Target, a CBS domain-containing protein (possibly one domain of it): MDIRDIMTKKIEYIDAEASVYDAIEKMVDKRIRSLLVRSKEEAGGMGVITVRDIAFRVIGTGGDPQKITVAEITSKPLICVQPDATLDLVLGLMQQSNVSRVFVCNEQKPCGVISIMDVVGGALIERARQGHGS

Starting binder, a nanobody (VHH) of 113 residues: DVQLVESGGGLVQPGGSLRLSCAASESKVSDYHMAWYRQGPGEQRELVAVILTSGKTVYADSVKGRFTISRDNAKNMVYLLMSNLRPEDTAVYYCNRLDFYPWGQGTQVTVSS

Computed backbone of the complex, before any changes:
């Protein structure tokens, strides 16, 4: 199964200095569940903010999304795989990192995101094409 | 800018062992998920081993049980211990961060009988 065929190619960004409220608005407007986080001051790579992080670390704690910055709940470091990474490797990374999605990067540029649901859906489609026991 | 330097490659017989080294000068290897990749002749680069910031490891099926990734935070080094080498392990090996970072020159490993 080719992860390029099952990944979501829509990538959206947000600045680390933006509020969590701004992140929520972008996720809703663009209908996406994660954003890549850019920081103007850090020489490191990018981070990620997800709906799961917002739900558990802001909403579930009674925090005010307008007063909390994206930087405060950004997950670091980013996990990127190349477009030709195997499914088993992607699943191993998700499992060992306890994350439900990883990014797909071509050379030095993010080009997609793959979630655990994308993997499950793709595996079911692949089994149907090949038949059971083949 | 490019500050990951691979070394330790060479010519080795099948069944042999080799340890690759990766020196990082601009990144603390403890702060990033670090990885080894390889690229065989005419092939695309493939990810073969990862060491996460937690210390947990992930391997491609083709190298499980034969390769071990590790790091030395005090020396700021990442290693790949390769055992029971096979001709299909012949490739240029690259070290990198898993979060998007420029490639080094790599180190050639050739397994030939």
């Amino acid at each position: 199964m080719d992860i390029r065929d099952i990944m979501t190619k829509k990538i959206e960004y947000i600045d680390a200095e933006a509020s969590v409220y701004d992140a929520i608005e972008k996720m809703v407007d663009k209908r996406i569940r994660s954003l890549l986080v850019r920081s103007k001051e850090e020489a490191g790579g990018m981070g990620v903010i997800t709906v799961r992080d917002i739900a558990f670390r802001v909403i579930g704690t009674g925090g005010d999304p307008q007063k909390i910055t994206v930087a405060e709940i950004t997950s670091k470091p980013l996990i990127c795989v190349q477009p030709d990474a195997t499914l088993d490797l992607v699943l191993g990374l998700m499992q060992q990192s306890n994350v439900s999605r990883v990014f797909v990067c071509n050379e030095q540029k993010p080009c997609g995101v793959i979630s655990i649901m994308d993997v499950v859906g793709g595996a079911l489609i692949e089994r149907a094409r090949q038949g059971h026991g083949s | 800018d490019v500050q990951l330097v691979e070394s330790g490659g060479g010519l080795v017989q099948p069944g042999g062992s080799l340890r690759l080294s990766c020196a990082a000068s601009e990144s603390k290897v403890s702060d990033y998920h670090m990885a080894w990749y390889r690229q065989g002749p005419g092939e695309q680069r493939e990810l073969v081993a990862v060491i996460l910031t937690s210390g947990k490891t992930v391997y491609a099926d083709s190298v499980k049980g034969r390769f071990t990734i590790s790091r030395d935070n005090a020396k700021n080094m990442v290693y790949l211990l390769m055992s029971n080498l096979r001709p299909e392990d012949t490739a240029v090996y690259y070290c990198n961060r898993l979060d998007f970072y420029p490639w080094g020159q790599g180190t050639q490993v050739t397994v030939s009988s």

The site comprised a target loop from Pro77 to Gln82, a helical face bearing Asp88, Leu89, Gly92, Leu93, Gln96 and Ser97, and a patch around Ala43 to Gly45, Cys105 and Gln108. The nanobody initially met the loop mainly through CDR1 and CDR3, and the helix through CDR2 and nearby framework residues. Numbering is sequential along each chain and follows no antibody scheme. All complexes were computer models, and all binding outcomes were predictions drawn from them, not measurements.

Round 1 combined K56R in CDR2 with D99R in CDR3, and by the model's reckoning the variant was a far weaker binder than the starting design. Binder Lys56 had rested against target Gln96, and binder Asp99 against target Leu78. The variant could not be placed reliably on the target. A long, positive arginine may have fitted poorly where a short acid had been, but neither change could be blamed alone.

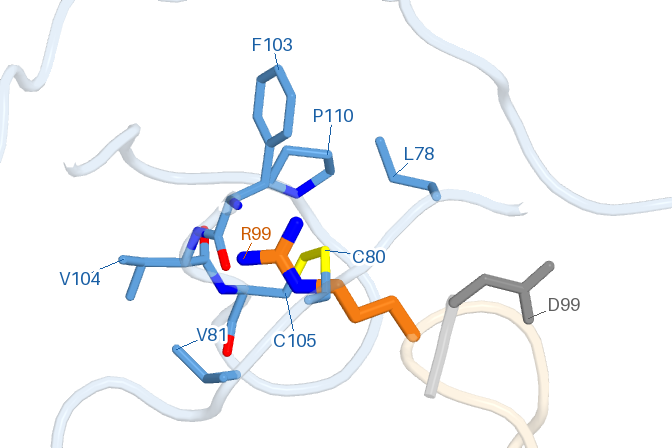
D99R, laid onto the earlier pose, near target Leu78, Cys80, Val81 and Cys105, with the old side chain gray, the new one orange and target residues blue. The close-ups each come from a single predicted structure, whose polar contacts are dashed; the description keeps to bonds found in a majority of the models.

Round 2 tried R97Q in CDR3, which was predicted to bind far worse than the current lead, still the starting design. Binder Arg97 had only grazed target Gly44 and Gly45, yet the glutamine variant had no dependable bound position. Such marginal contacts did not explain so large a loss.

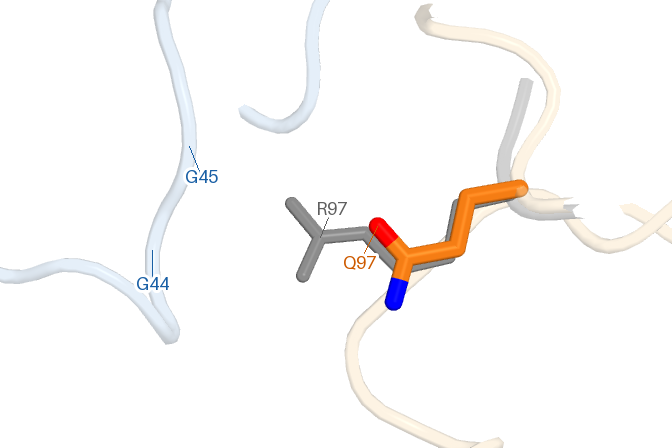
R97Q beside target Gly44 and Gly45.

In round 3, the variant with T57Y in CDR2 and P102E in CDR3, set against the current lead, was an equivalent binder in the model. Binder residue 57 just brushed target Gln96 before and after, while residue 102 lost its faint touch on target Gln108. Binder Val58 and Asp61 gained contacts with target Leu89 and Asp88, but CDR3 lost some of its hold, including a backbone hydrogen bond to target Cys80. These shifts may have cancelled out, and the pair was not kept.

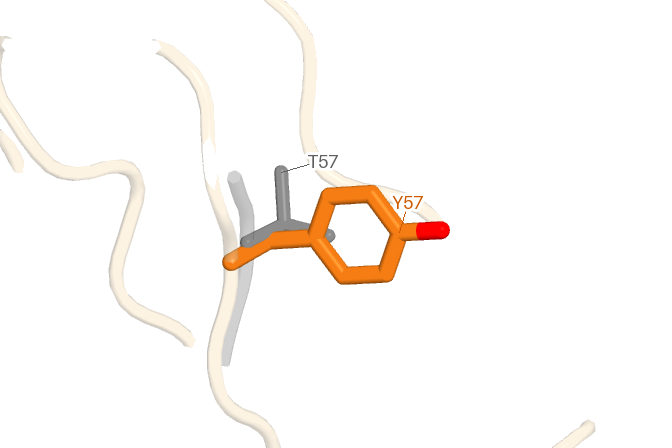
T57Y, with no target residue near enough to be drawn.

Round 4 made R97T, and by the model's reckoning it bound about as well as the current lead. Threonine made no consistent contact with the target, so binder Arg97's charge and its touch on target Gly44 and Gly45 appeared dispensable. Why threonine was tolerated and glutamine was not remained unclear from the contacts. Arginine stayed.

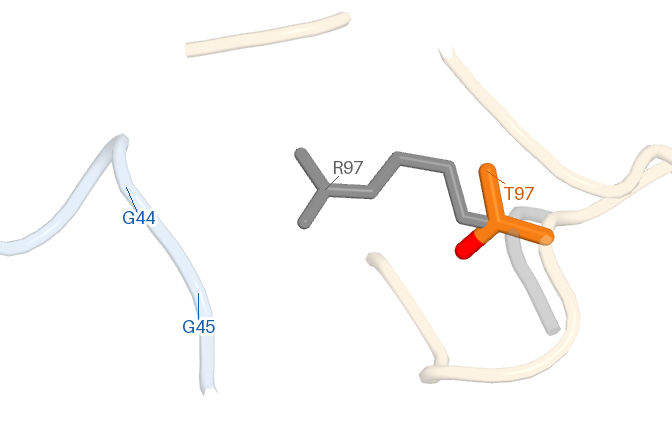
R97T beside target Gly44 and Gly45.

Round 5 introduced Y32W in CDR1, predicted to be a better binder, and it became the current lead. Binder Tyr32 had only skimmed target Gly44 and Pro77, whereas tryptophan packed against Pro77. Proline rings sit well on aromatic faces, and the larger indole probably closed the gap. Binder His33 gained a hydrogen bond to the Pro77 backbone, Ala60 reached target Leu89, and Asp61 formed a backbone hydrogen bond with target Asp88. The gain came despite binder Leu98 and Asp99 losing contacts with target residues 78 to 80.

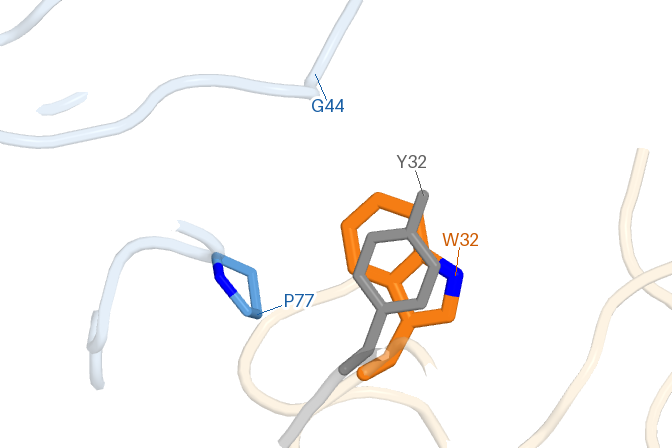
Y32W with target Gly44 and Pro77.

In round 6, the L52R variant, set against the current lead, was a far weaker binder in the model. Leu52, in the binder's CDR2, had packed against target Gln96 and Ser97, near the hydrophobic Ile79 and Leu93. With arginine, no trustworthy complex emerged. A long, charged side chain was probably hard to accommodate in this partly nonpolar spot.

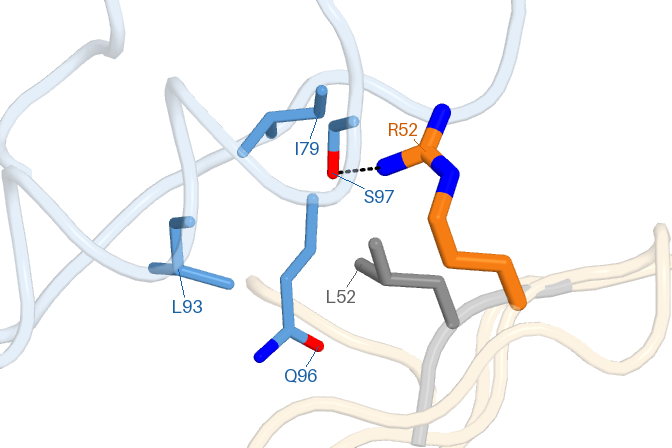
L52R among target Ile79, Leu93, Gln96 and Ser97.

Round 7 tested L52Q, and by the model's reckoning it too bound far more weakly than the current lead. Again no reliable arrangement replaced the leucine's packing on target Gln96 and Ser97. Glutamine is neutral and closer to leucine in size, which suggested that polarity was a problem even without a charge.

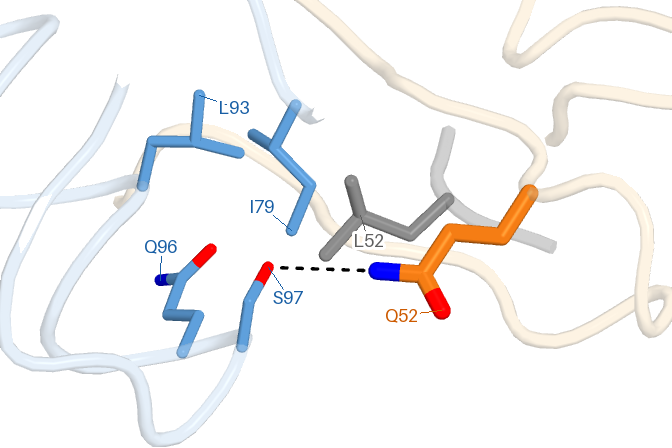
L52Q among target Ile79, Leu93, Gln96 and Ser97.

Round 8 made V58A in CDR2, predicted to be a far worse binder than the current lead. Binder Val58 had spanned target Leu89, Gly92, Leu93 and Gln96, while alanine reached only Gly92 and Leu93. Binder Ala60 also lost Leu89, and binder Leu52 traded target Gln96 for Ile79. A glycine leaves a hollow on a helix surface, and alanine was probably too small to fill it and cover its rim.

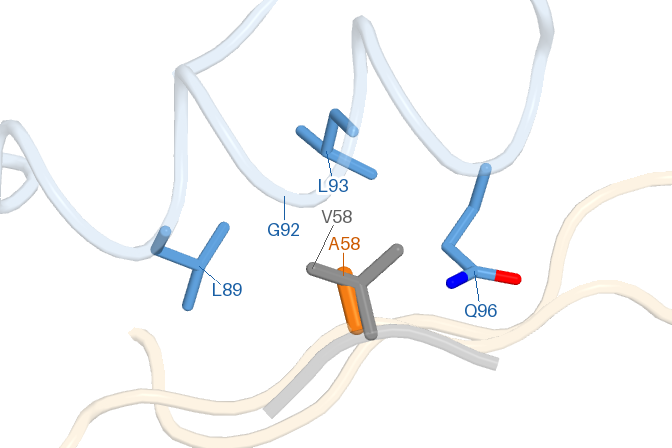
V58A against target Leu89, Gly92, Leu93 and Gln96.

In round 9, the L52E variant, set against the current lead, had far lower predicted affinity. The binder's glutamate formed a hydrogen bond to target Ser97 but gave up the leucine's packing on Gln96 and Ser97. Other additions, including a hydrogen bond from binder Lys56 to the target Gln96 backbone, did not rescue it. Positive, neutral and negative polar residues had all fared badly here, pointing to a need for nonpolar contact.

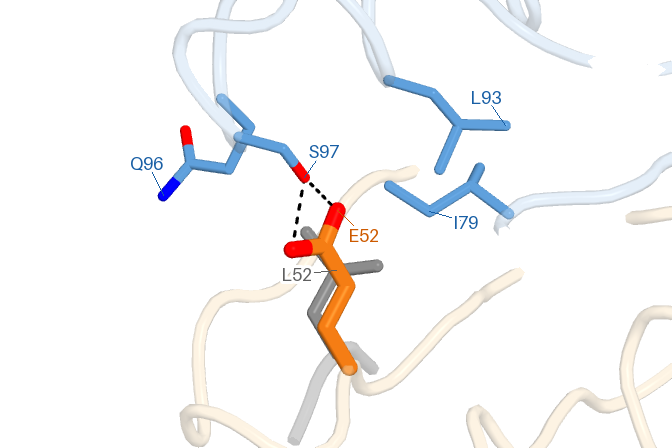
L52E among target Ile79, Leu93, Gln96 and Ser97.

Round 10 paired L52I with D99S, and by the model's reckoning the variant was a stronger binder, so it became the current lead. Binder Ile52 preserved the packing on target Gln96 and Ser97. Binder Asp99 had by then been resting on target Cys105, whereas serine tucked against Cys80 and Val81, hydrogen bonding to the backbone of Cys80, Val81 and Gln82 and to the Gln82 side chain. Binder Tyr101 also gained a backbone hydrogen bond with target Gln108. A small hydroxyl suits exposed loop backbone, making serine a plausible source of the gain, but neither change was tested alone.

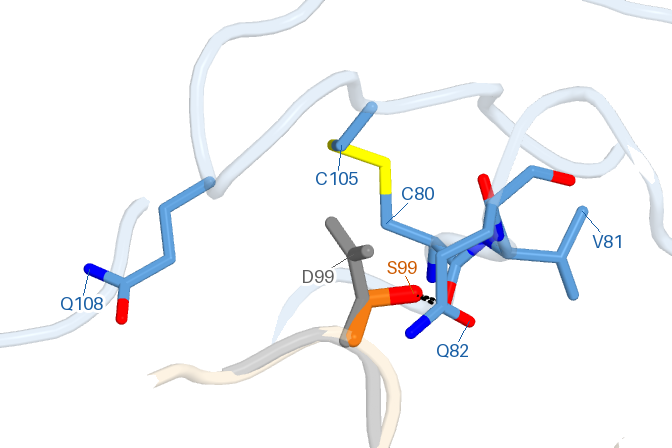
D99S with target Cys80, Val81, Gln82, Cys105 and Gln108.

Round 11 tried S99N, which was predicted to bind worse than the current lead. Asparagine merely rested against target Gln82, losing the serine's hydrogen bonds and its packing on Cys80 and Val81. Binder Leu98 shifted from target Cys80 to Ile79. The amide can form hydrogen bonds too, but was probably too bulky to sit as close to the loop.

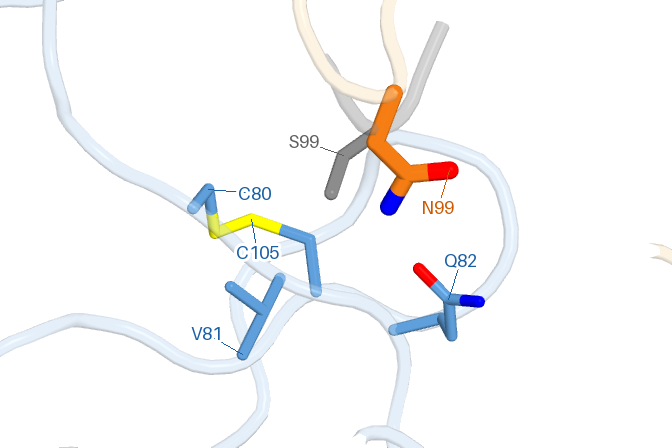
S99N with target Cys80, Val81, Gln82 and Cys105.

In round 12, the variant with Y101G in CDR3, set against the current lead, was a stronger binder in the model and took its place. Binder Tyr101 had packed on target Glu107 and made a backbone hydrogen bond with Gln108, which glycine hardly reached. However, the neighbouring binder Phe100 gained packing on target Gly44, Leu78 and Cys80, while Ser99 let go of target Val81. Glycine's small size and flexible backbone may have let the phenyl ring settle into this largely nonpolar patch.

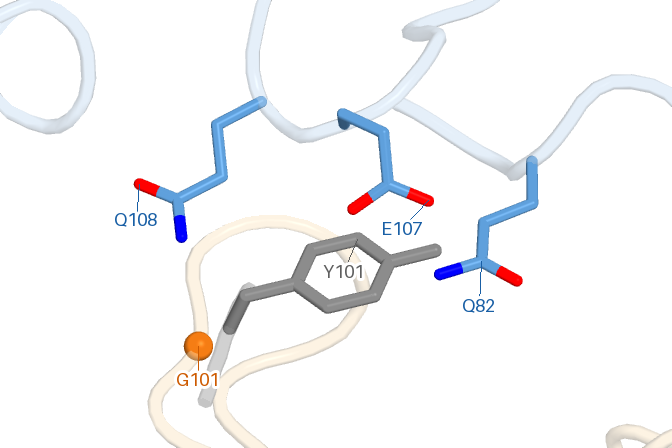
Y101G near target Gln82, Glu107 and Gln108.

Round 13 combined T53D in CDR2 with F100Q in CDR3, and by the model's reckoning the variant bound far more weakly than the current lead. Binder Thr53 had packed on target Pro77, which aspartate only brushed. Binder Phe100 had nestled among target Ala43, Gly44, Leu78, Cys80 and Cys105, whereas glutamine just skirted Gly45 and Met46. Binder Ser99 also lost target Cys80, and Asp61 lost its hydrogen bond with target Asp88. Both changes put more polar groups against nonpolar surfaces, and their shares of the loss could not be separated.

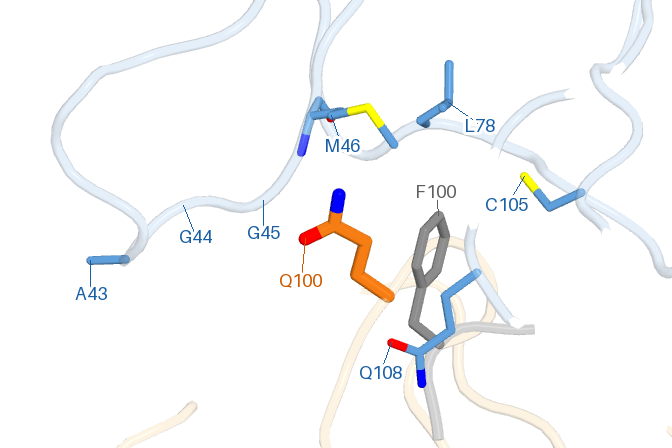
F100Q near target Ala43 to Met46, Leu78, Cys105 and Gln108.

Round 14 made D31E in CDR1, predicted to be a roughly neutral change, and it was not kept. Either acid at binder position 31 made only glancing contact with target Pro77. An extra methylene at the interface's edge apparently mattered little.

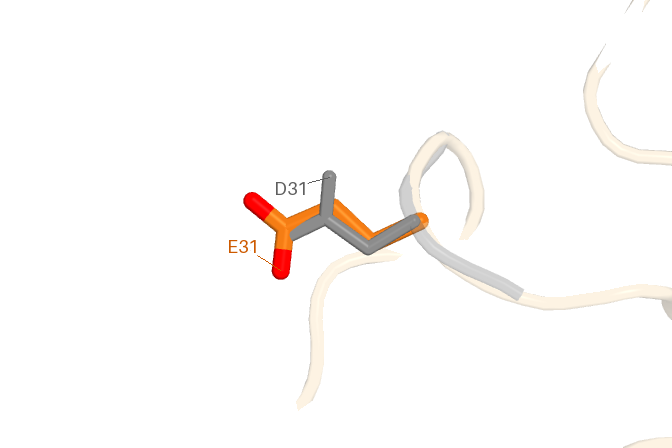
D31E, with no target residue near enough to be drawn.

In round 15, the V58L variant, set against the current lead, was a weaker binder in the model. Leucine kept the valine's contacts with target Gly92, Leu93 and Gln96 but missed Leu89. Binder Val50 lost target Leu93, Ala60 lost Leu89, and Asp61 lost its hydrogen bond with Asp88. The longer side chain may have propped the nanobody away from the helix. With alanine also unfavorable, this position seemed to select for size and shape.

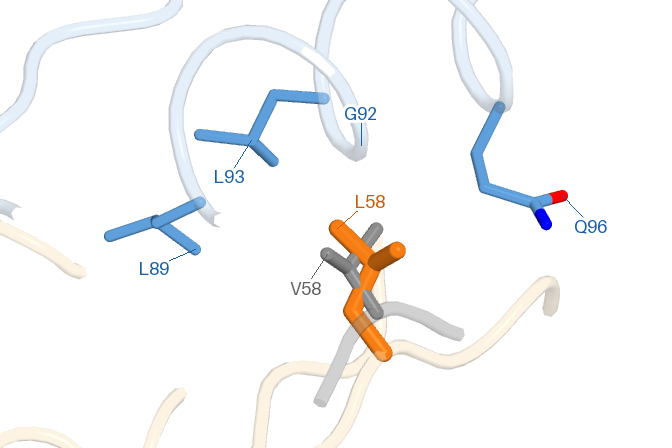
V58L against target Leu89, Gly92, Leu93 and Gln96.

The best design overall came from round 12 and carried Y32W, L52I, D99S and Y101G. It was predicted to bind far better than the starting nanobody, with a confidently modelled interface.

Final binder: DVQLVESGGGLVQPGGSLRLSCAASESKVSDWHMAWYRQGPGEQRELVAVIITSGKTVYADSVKGRFTISRDNAKNMVYLLMSNLRPEDTAVYYCNRLSFGPWGQGTQVTVSS

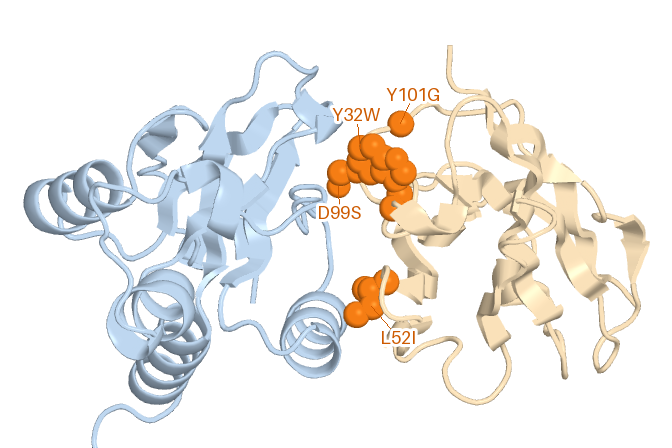
The final complex, with the target pale blue, the binder pale orange and side chains that differ from the start as orange spheres.

On the target's helix, the predictions favored well-fitted aliphatic side chains: valine at binder position 58 over Gly92, and isoleucine or leucine at 52 against Gln96 and Ser97. Binder Leu47, Val50 and Ala60 completed the cover of target Leu89 and Leu93. Along the target's loop, they favored a large aromatic at binder position 32 on Pro77, supported by His33 and Thr53, and a small hydroxyl at 99 bonding to the backbone of Cys80 and Gln82. The best model seated binder Phe100 among target Gly44, Leu78, Cys80 and Cys105, apparently helped by glycine at 101.

The predictions argued against polar or charged residues at binder position 52, alanine or leucine at 58, asparagine at 99, glutamine at 97, and the pairs K56R with D99R and T53D with F100Q. Overall, they favored close nonpolar packing on this target, with hydrogen bonds added where they did not displace it.